Mutating a minibinder against a YcfA family protein

The target is a YcfA family protein from Actinomycetota, or possibly one domain of it.

Target sequence: MGTKTSFPALKPAQLMAVLQREPLAYEIVRQRGSHRRLRSRNGHPDIGFSFHGGITLPPGLVRKVLVGDVGLSEDVARSLL

Starting binder sequence: EEEEEESDVDWFFWILSDAISTARSVENEEDLDYVLKIAKLDAKEFLDDFDKDELEKFYKFVDEEYKNFKGMRGLVRDELLRIIEEKIKKQ

A model of the two together, with the target as the first chain:
């Protein structure tokens, strides 16, 4: 049984890098203003990402993106960070 | 064929749905602060592109879909409603 675990806060560029590299391999397929639609080359669902470079995502939002939007288990999501 | 041209209205419904869904993730003031800031920026970037009829549809969507949000989650919903209403009144 593992101890308590948490997600880190990330800058938007850091989270985009996680999304864009393997195994998630997201690419920006539409952008209007600061909002991006991302599509995975590896079959993960399309997701949205609001990129505002000066605004750090708190841990709960990092979790929401990776677990909620992408659909990863918490363990897999953490392994990518 | 793979490049689907989604209407600006449909795309903004998606943004609103994402913002409201994200509100469910708010557990503390740092989360709330972030979500409110992003929602305000995104809404302001896009709402000038829509006419009054479209804005009223967005308002009803937010108001009806998530009317049971309480606490911090309700604050996000309420702020989106205020921003949309302000734009409607400027029409």
């Amino acid at each position: 049984m593992g101890t308590k675990t948490s997600f880190p806060a990330l800058k938007p560029a850091q989270l985009m890098a996680v999304l864009q590299r393997e195994p998630l391999a997201y690419e920006i397929v539409r952008q209007r203003g600061s909002h991006r639609r991302l599509r995975s080359r590896n079959g993960h669902p399309d997701i949205g990402f609001s990129f505002h470079g000066g605004i750090t995502l708190p841990p709960g939002l990092v979790r929401k993106v990776l677990v909620g939007d992408v659909g990863l288990s918490e363990d897999v999501a953490r392994s990518l960070l | 064929e793979e490049e689907e041209e989604e209407s600006d209205v449909d795309w903004f419904f998606w943004i609103l749905s994402d913002a409201i869904s994200t509100a469910r993730s708010v557990e503390n003031e740092e989360d709330l602060d972030y979500v409110l800031k992003i929602a305000k920026l995104d809404a302001k970037e896009f709402l000038d592109d829509f006419d009054k009829d479209e804005l009223e549809k967005f308002y009803k969507f937010v108001d009806e879909e998530y009317k049971n949000f309480k606490g911090m989650r309700g604050l996000v919903r309420d702020e989106l409603l205020r921003i949309i209403e302000e734009k409607i009144k400027k029409q």

Every structure and every effect on binding described here is a computational prediction, not a measurement.

Round 1. Should Tyr34→Arg + Glu45→Trp be adopted, the binder is predicted to hold the target far more weakly. In the starting design, both positions lie on helix 2: Tyr34 rests against the target's Ile55, Thr56, Leu57, Pro58 and Leu61, and Glu45 hydrogen-bonds to the target's Ser34. The variant cannot be placed reliably, so its contacts are unknown. The starting design remains the incumbent.

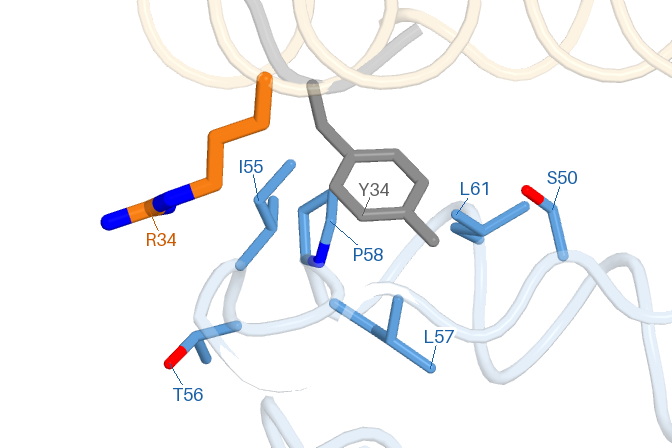
Tyr34→Arg beside target Ile55, Pro58 and Leu61, with the old side chain gray, the new one orange and target residues blue. These views use one predicted model apiece and draw its polar contacts as dashes; only those that persist from model to model count as bonds in the text.

Round 2. Computed for Tyr34→Leu + Ile38→Leu: much weaker binding than the incumbent. On helix 2, Leu38 keeps isoleucine's contacts with the target's His52 and Ile55, but Leu34 reaches only Ile55 and Pro58 of the patch tyrosine covered. Hydrophobicity alone probably cannot replace a broad ring, although the altered branching at 38 may also matter. Neither mutation is kept.

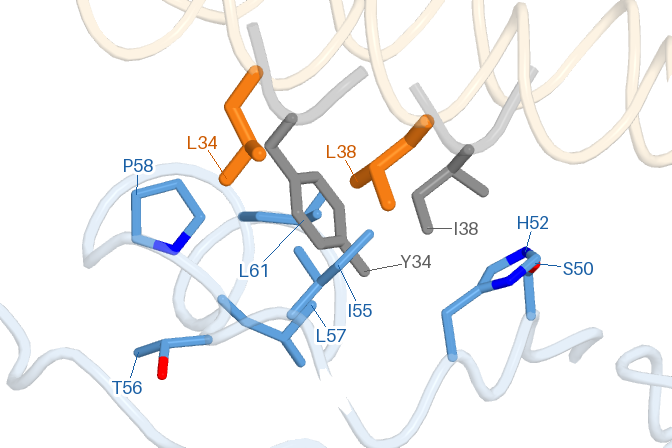
Tyr34→Leu + Ile38→Leu with target His52, Ile55, Pro58 and Leu61.

Round 3. For the Ile38→Val + Phe46→Leu variant, predicted affinity rises. Both helix 2 side chains shrink: Val38 retains the target's His52 but releases Ile55, while Leu46 retains the target's Arg32 but releases His35. That histidine also loses the binder's Trp11 and gains a hydrogen bond from the binder's Asp18. Less bulk may let this polar pairing form, though neither mutation can be credited alone. The variant becomes the incumbent.

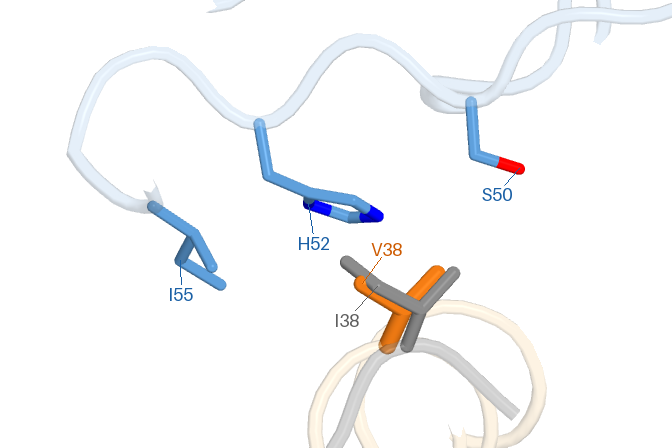
Ile38→Val with target Ser50, His52 and Ile55.

Round 4. The predicted consequence of Asp31→Glu + Lys37→Arg is a loss of affinity. Both helix 2 mutations preserve charge. Glu31 adds the target's Pro58 to its contact with Leu61, and Arg37 stays against the target's Ile55. Farther away, the binder's Glu6 loses its salt bridges to the target's Arg30 and Arg37. That may be the cost, since the local contacts do not explain it. The incumbent stands.

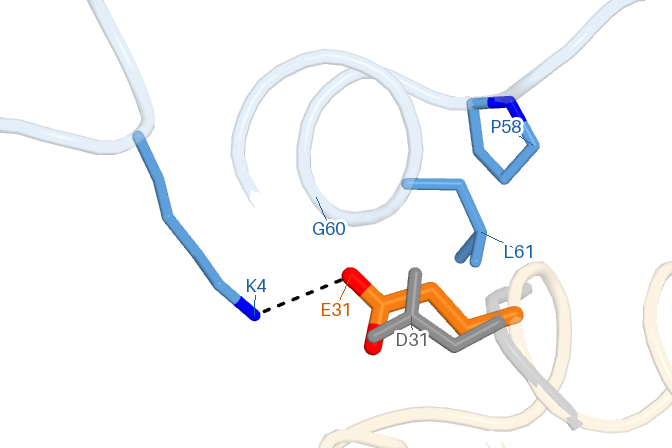
Asp31→Glu with target Pro58, Gly60 and Leu61.

Round 5. With Ile15→Ser + Asp18→His, binding is expected to decrease sharply. On helix 1, Ser15 preserves isoleucine's contact with the target's His35 and adds a hydrogen bond. His18 lies against the target's Gly48 and removes an acid from beside the target's Asp69, but gives up aspartate's bonds to His35 and Lys64. Those losses, or the smaller hydrophobic surface at 15, plausibly outweigh the relief from repulsion. Both mutations are discarded.

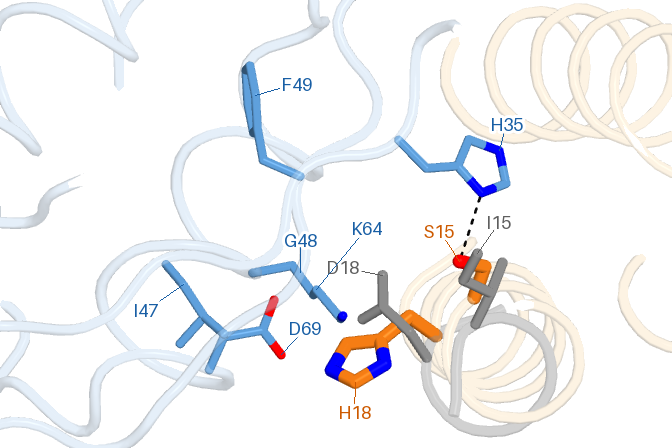
Ile15→Ser + Asp18→His with target His35, Gly48, Lys64 and Asp69.

Round 6. Variant Glu6→Met + Asp42→Ser has far lower computed affinity than the incumbent. In the N-terminal loop, Met6 keeps a backbone hydrogen bond to the target's Arg30 but cannot form salt bridges with Arg30 and Arg37. On helix 2, Ser42 bonds to the target's His35 in place of aspartate's partners, Ser50 and His52. Either missing carboxylate could be responsible, and the incumbent is retained.

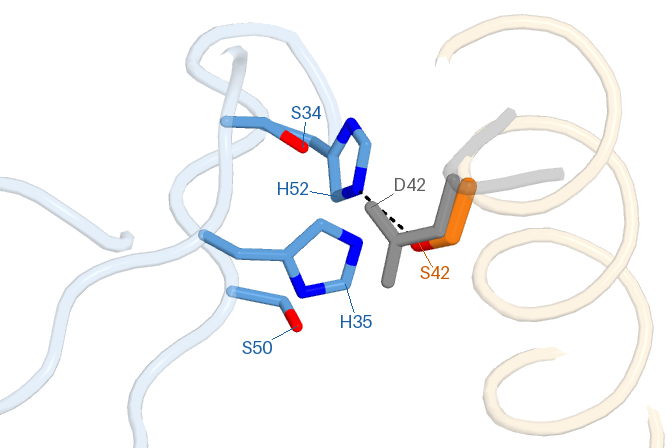
Asp42→Ser with target His35, Ser50 and His52.

Round 7. Should Glu4→Asn + Tyr34→His be adopted, the modelled grip on the target weakens. Loop position 4 makes no lasting target contact in either form. His34 still meets the target's Leu57, Pro58 and Leu61 but loses Ile55 and Thr56, suggesting that a smaller, more polar ring only partly replaces tyrosine. The variant is set aside.

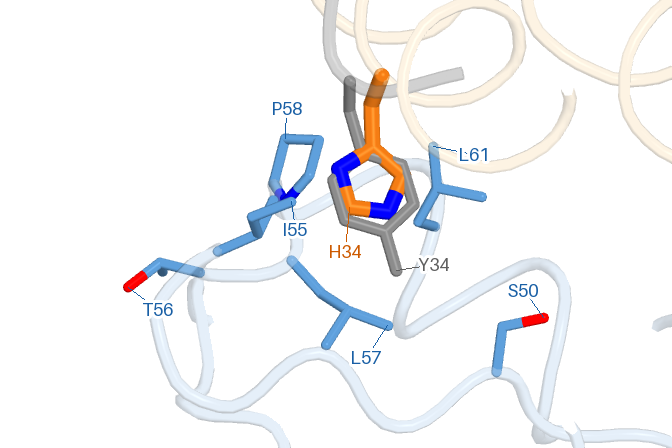
Tyr34→His with target Ile55, Thr56, Leu57, Pro58 and Leu61.

Round 8. Computed for Asp8→Glu + Trp11→Phe: tighter binding. On helix 1, Glu8 preserves the salt bridges to the target's Arg30 and Arg32. Phe11 keeps tryptophan's contacts with those arginines and adds the target's Gln31 and Arg37, while the binder's Ser21 gains a hydrogen bond to the target's Lys64. The smaller ring may settle better among the long arginine side chains, but the longer acid could contribute too. Both mutations enter the incumbent.

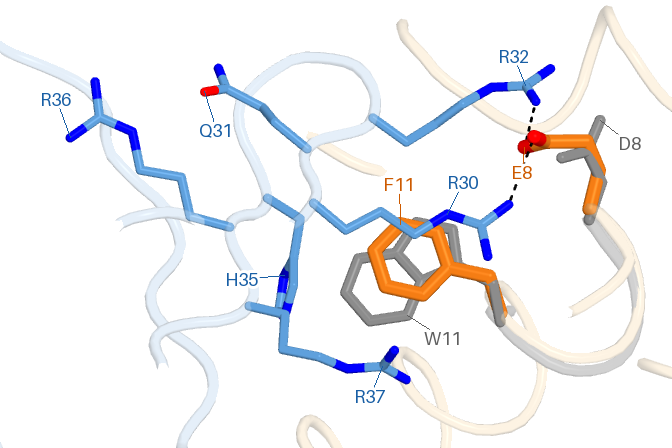
Asp8→Glu + Trp11→Phe with target Arg30, Gln31, Arg32 and Arg37.

Round 9. For the Glu8→Leu + Glu45→Lys variant, predicted affinity falls steeply. Leu8 still touches the target's Arg32 but forfeits the salt bridges to it and Arg30. Lys45 abandons the hydrogen bonds to the target's Ser34 and only grazes Gly33. Removing acids and adding a positive charge probably suits this arginine-rich surface poorly. The incumbent is unchanged.

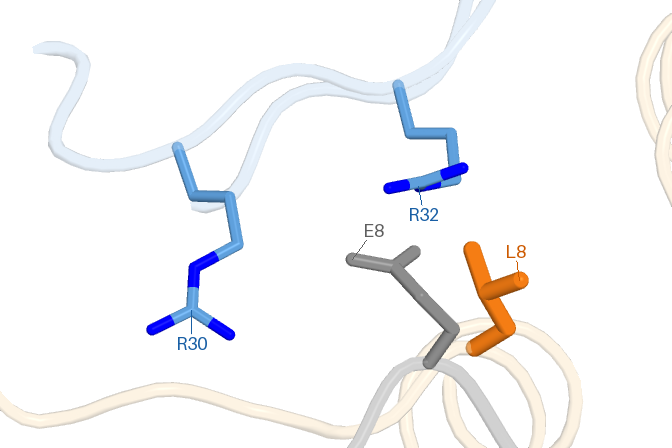
Glu8→Leu with target Arg30 and Arg32.

Round 10. The predicted consequence of Thr22→Gln + Val38→His is a large loss of affinity. On helix 1, Gln22 lies against the target's Phe51 and Lys64 without threonine's hydrogen bond to that lysine. His38 merely brushes the target's His52 and Ile55, whereas valine sat firmly against His52. Both sites may prefer compact side chains, though the pair cannot show which matters more. Neither mutation is kept.

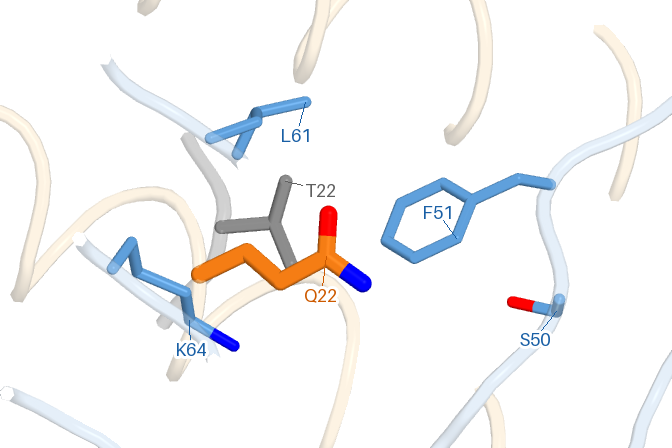
Thr22→Gln with target Phe51, Leu61 and Lys64.

Round 11. With Ser21→Leu + Tyr34→Lys, binding is expected to drop well below the incumbent's. On helix 1, Leu21 loses serine's hydrogen bond to the target's Lys64 and finds no steady partner. Lys34 touches only the target's Ile55 and Pro58; a flexible, charged chain seems a poor cover for this largely nonpolar patch. The variant is dropped.

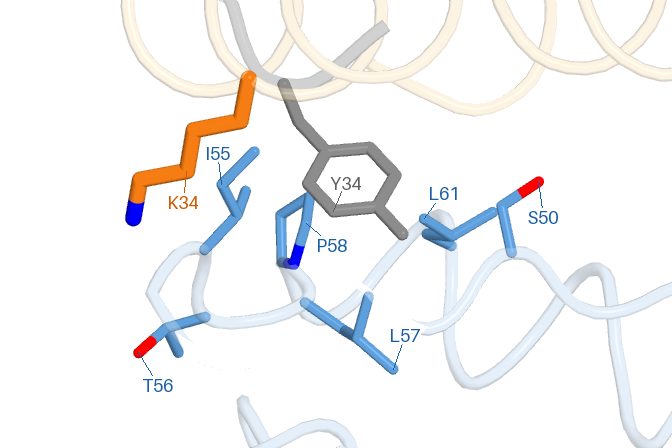
Tyr34→Lys with target Ile55, Thr56, Leu57, Pro58 and Leu61.

Round 12. Variant Glu27→Arg + Tyr34→Lys has much lower computed affinity. Loop position 27 has no stable target contact before or after, and Lys34 now retains only the target's Pro58. Because Lys34 fares badly with different companions, losing tyrosine is the likeliest cause, though the added positive charge at 27 could contribute. The incumbent stays.

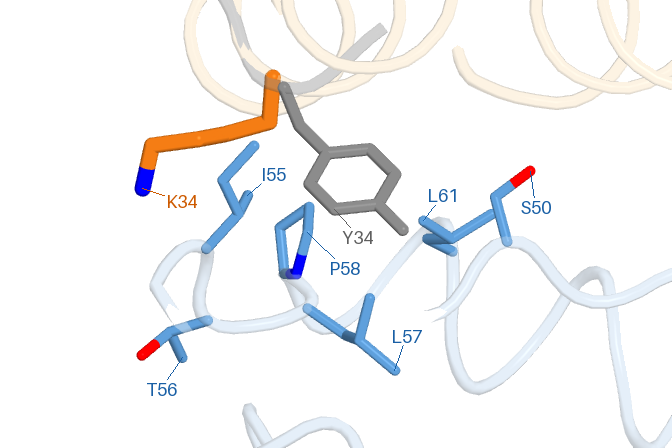
Tyr34→Lys with target Ile55, Pro58 and Leu61.

Round 13. Should Leu46→Asn + Arg77→Leu be adopted, the target is predicted to be held more tightly. Asn46 keeps leucine's contact with the target's Arg32 and adds a hydrogen bond to it. The binder's Asp42 gains a bond to the target's His35, although Asp18 and Ser21 lose theirs to the target's Lys64. Position 77, on helix 4, has no steady target contact. Asparagine's polar pairing is the more direct explanation, but an indirect effect of Leu77 remains possible. Both mutations join the incumbent.

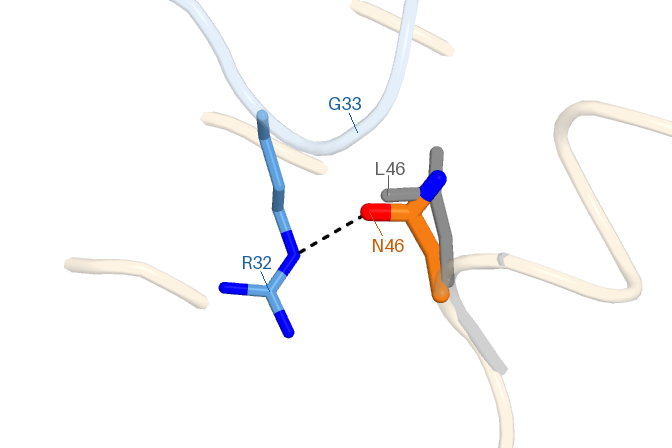
Leu46→Asn with target Arg32 and Gly33.

Round 14. Computed for Asp31→Glu + Leu81→Lys: essentially unaltered binding. Glu31 again adds the target's Pro58 to Leu61, while position 81 on helix 4 remains out of steady contact. The longer acid apparently gains little from touching these nonpolar residues, and the incumbent is retained.

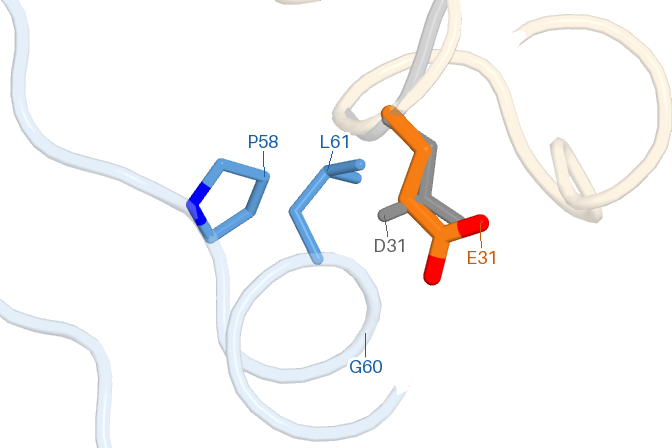
Asp31→Glu with target Pro58, Gly60 and Leu61.

Round 15. For the Lys37→Arg + Tyr66→Glu variant, predicted affinity stays about level. Arginine leans on the target's Ile55 as lysine does, and position 66 on helix 3 has no lasting target contact. Thus neither mutation from round 4 repeats that loss here, perhaps because they are now apart or because the background differs. The incumbent stands.

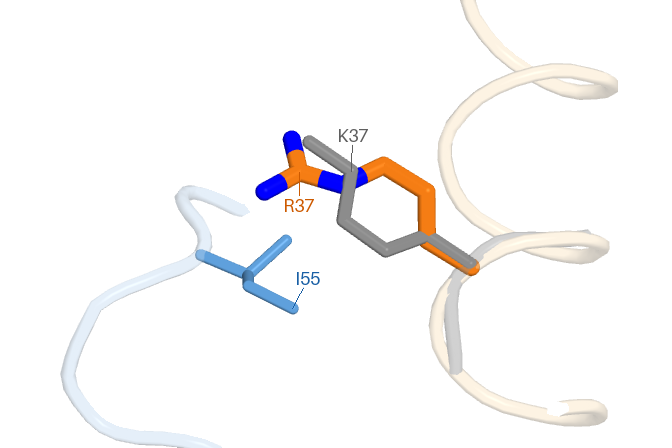
Lys37→Arg with target Ile55.

Round 16. The predicted consequence of Ser21→Trp + Asp42→Trp is a large loss of affinity. Trp21 gains a hydrogen bond to the target's Asp69, which serine hardly reached. Trp42 rests against the target's His35 but surrenders aspartate's hydrogen bonds to His35, Ser50 and His52. As with Ser42, the broken network is a likely cause, though bulk at 21 may add to it. Both mutations are discarded.

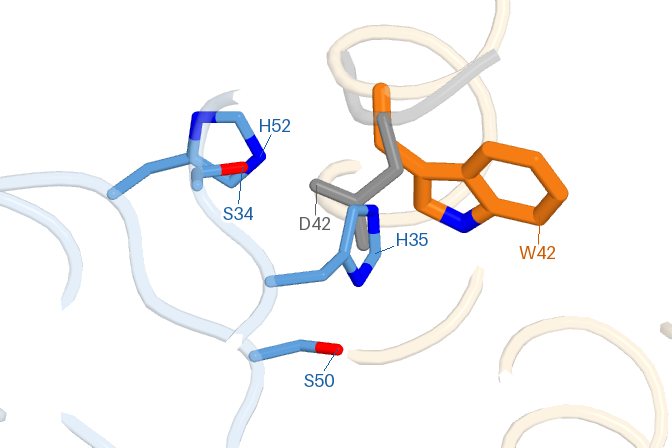
Asp42→Trp with target His35, Ser50 and His52.

Round 17. With Ser7→Tyr + Leu41→Met, binding is expected to decrease. In the loop, Tyr7 turns a glancing contact with the target's Arg30 into packing and a hydrogen bond. On helix 2, Met41 adds the target's Ile55 to His52. However, the binder's Glu6 loses its hold on Arg30, salt bridge included, so tyrosine may displace a better partner. The incumbent is unchanged.

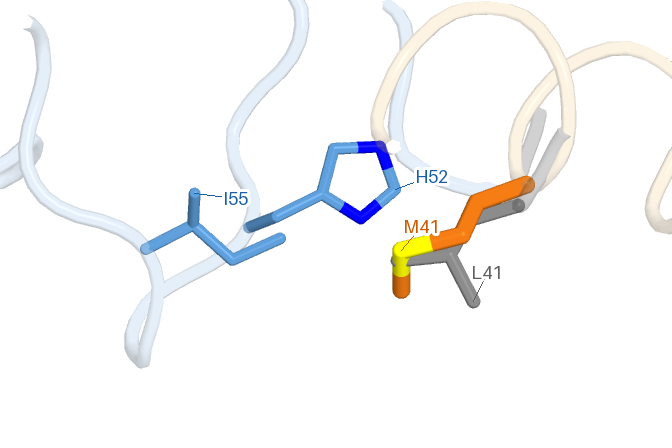
Leu41→Met with target His52 and Ile55.

Round 18. Variant Phe11→Leu + Asp49→Glu has lower computed affinity. At the end of helix 2, Glu49 preserves aspartate's contact and salt bridge with the target's Arg32. Leu11 keeps the target's Arg30 and Arg32 but loses Gln31 and Arg37, which suggests that a flat aromatic face fits here better than a branched chain. Neither mutation is kept.

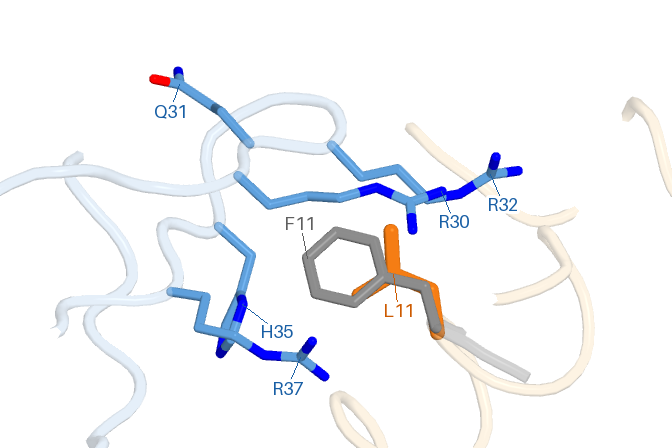
Phe11→Leu with target Arg30, Gln31, Arg32 and Arg37.

The best design is the incumbent from round 13, carrying Asp8→Glu + Trp11→Phe + Ile38→Val + Phe46→Asn + Arg77→Leu. Its interface is modelled with confidence, and it is predicted to bind far better than the starting design.

Final binder sequence: EEEEEESEVDFFFWILSDAISTARSVENEEDLDYVLKVAKLDAKENLDDFDKDELEKFYKFVDEEYKNFKGMRGLVLDELLRIIEEKIKKQ

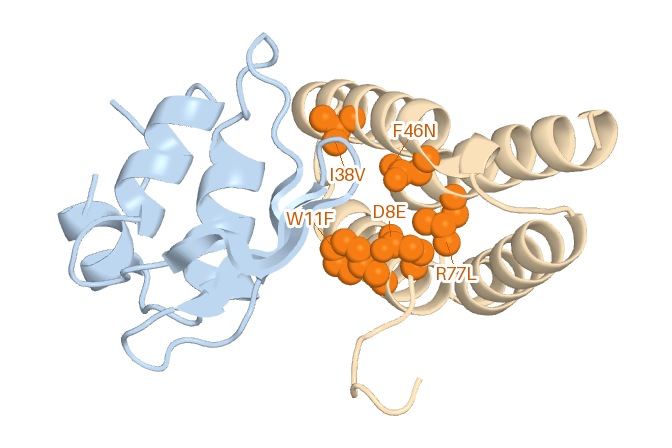
The whole final complex, with the target pale blue, the binder pale orange and side chains that differ from the start as orange spheres.

Since the mutations come in pairs, preferences at single positions are inferences. Around the target's Arg30, Arg32 and Arg37, the predictions favor acids at binder positions 6, 8 and 49, phenylalanine at 11 and a small hydrogen-bonding side chain, asparagine, at 46. The binder's Trp14, never varied, lies against the target's Arg37, Ile47 and Gly48. Across the target's Ser34, His35, Ser50 and His52, they favor keeping the binder's Asp18, Asp42 and Glu45 for hydrogen bonds, with Ile15 and a compact Val38 for packing. The target's patch from Ile55 to Leu61 appears to need the broad ring of the binder's Tyr34, and its Lys64 suits the binder's short, polar Thr22. Positions 31 and 37 can each tolerate a replacement of like charge, without predicted gain.

The predictions weigh against replacing Tyr34 with smaller or charged residues, removing interface acids, putting bulk in place of Asp42, and buying new contacts at the expense of the salt bridges to the target's arginines.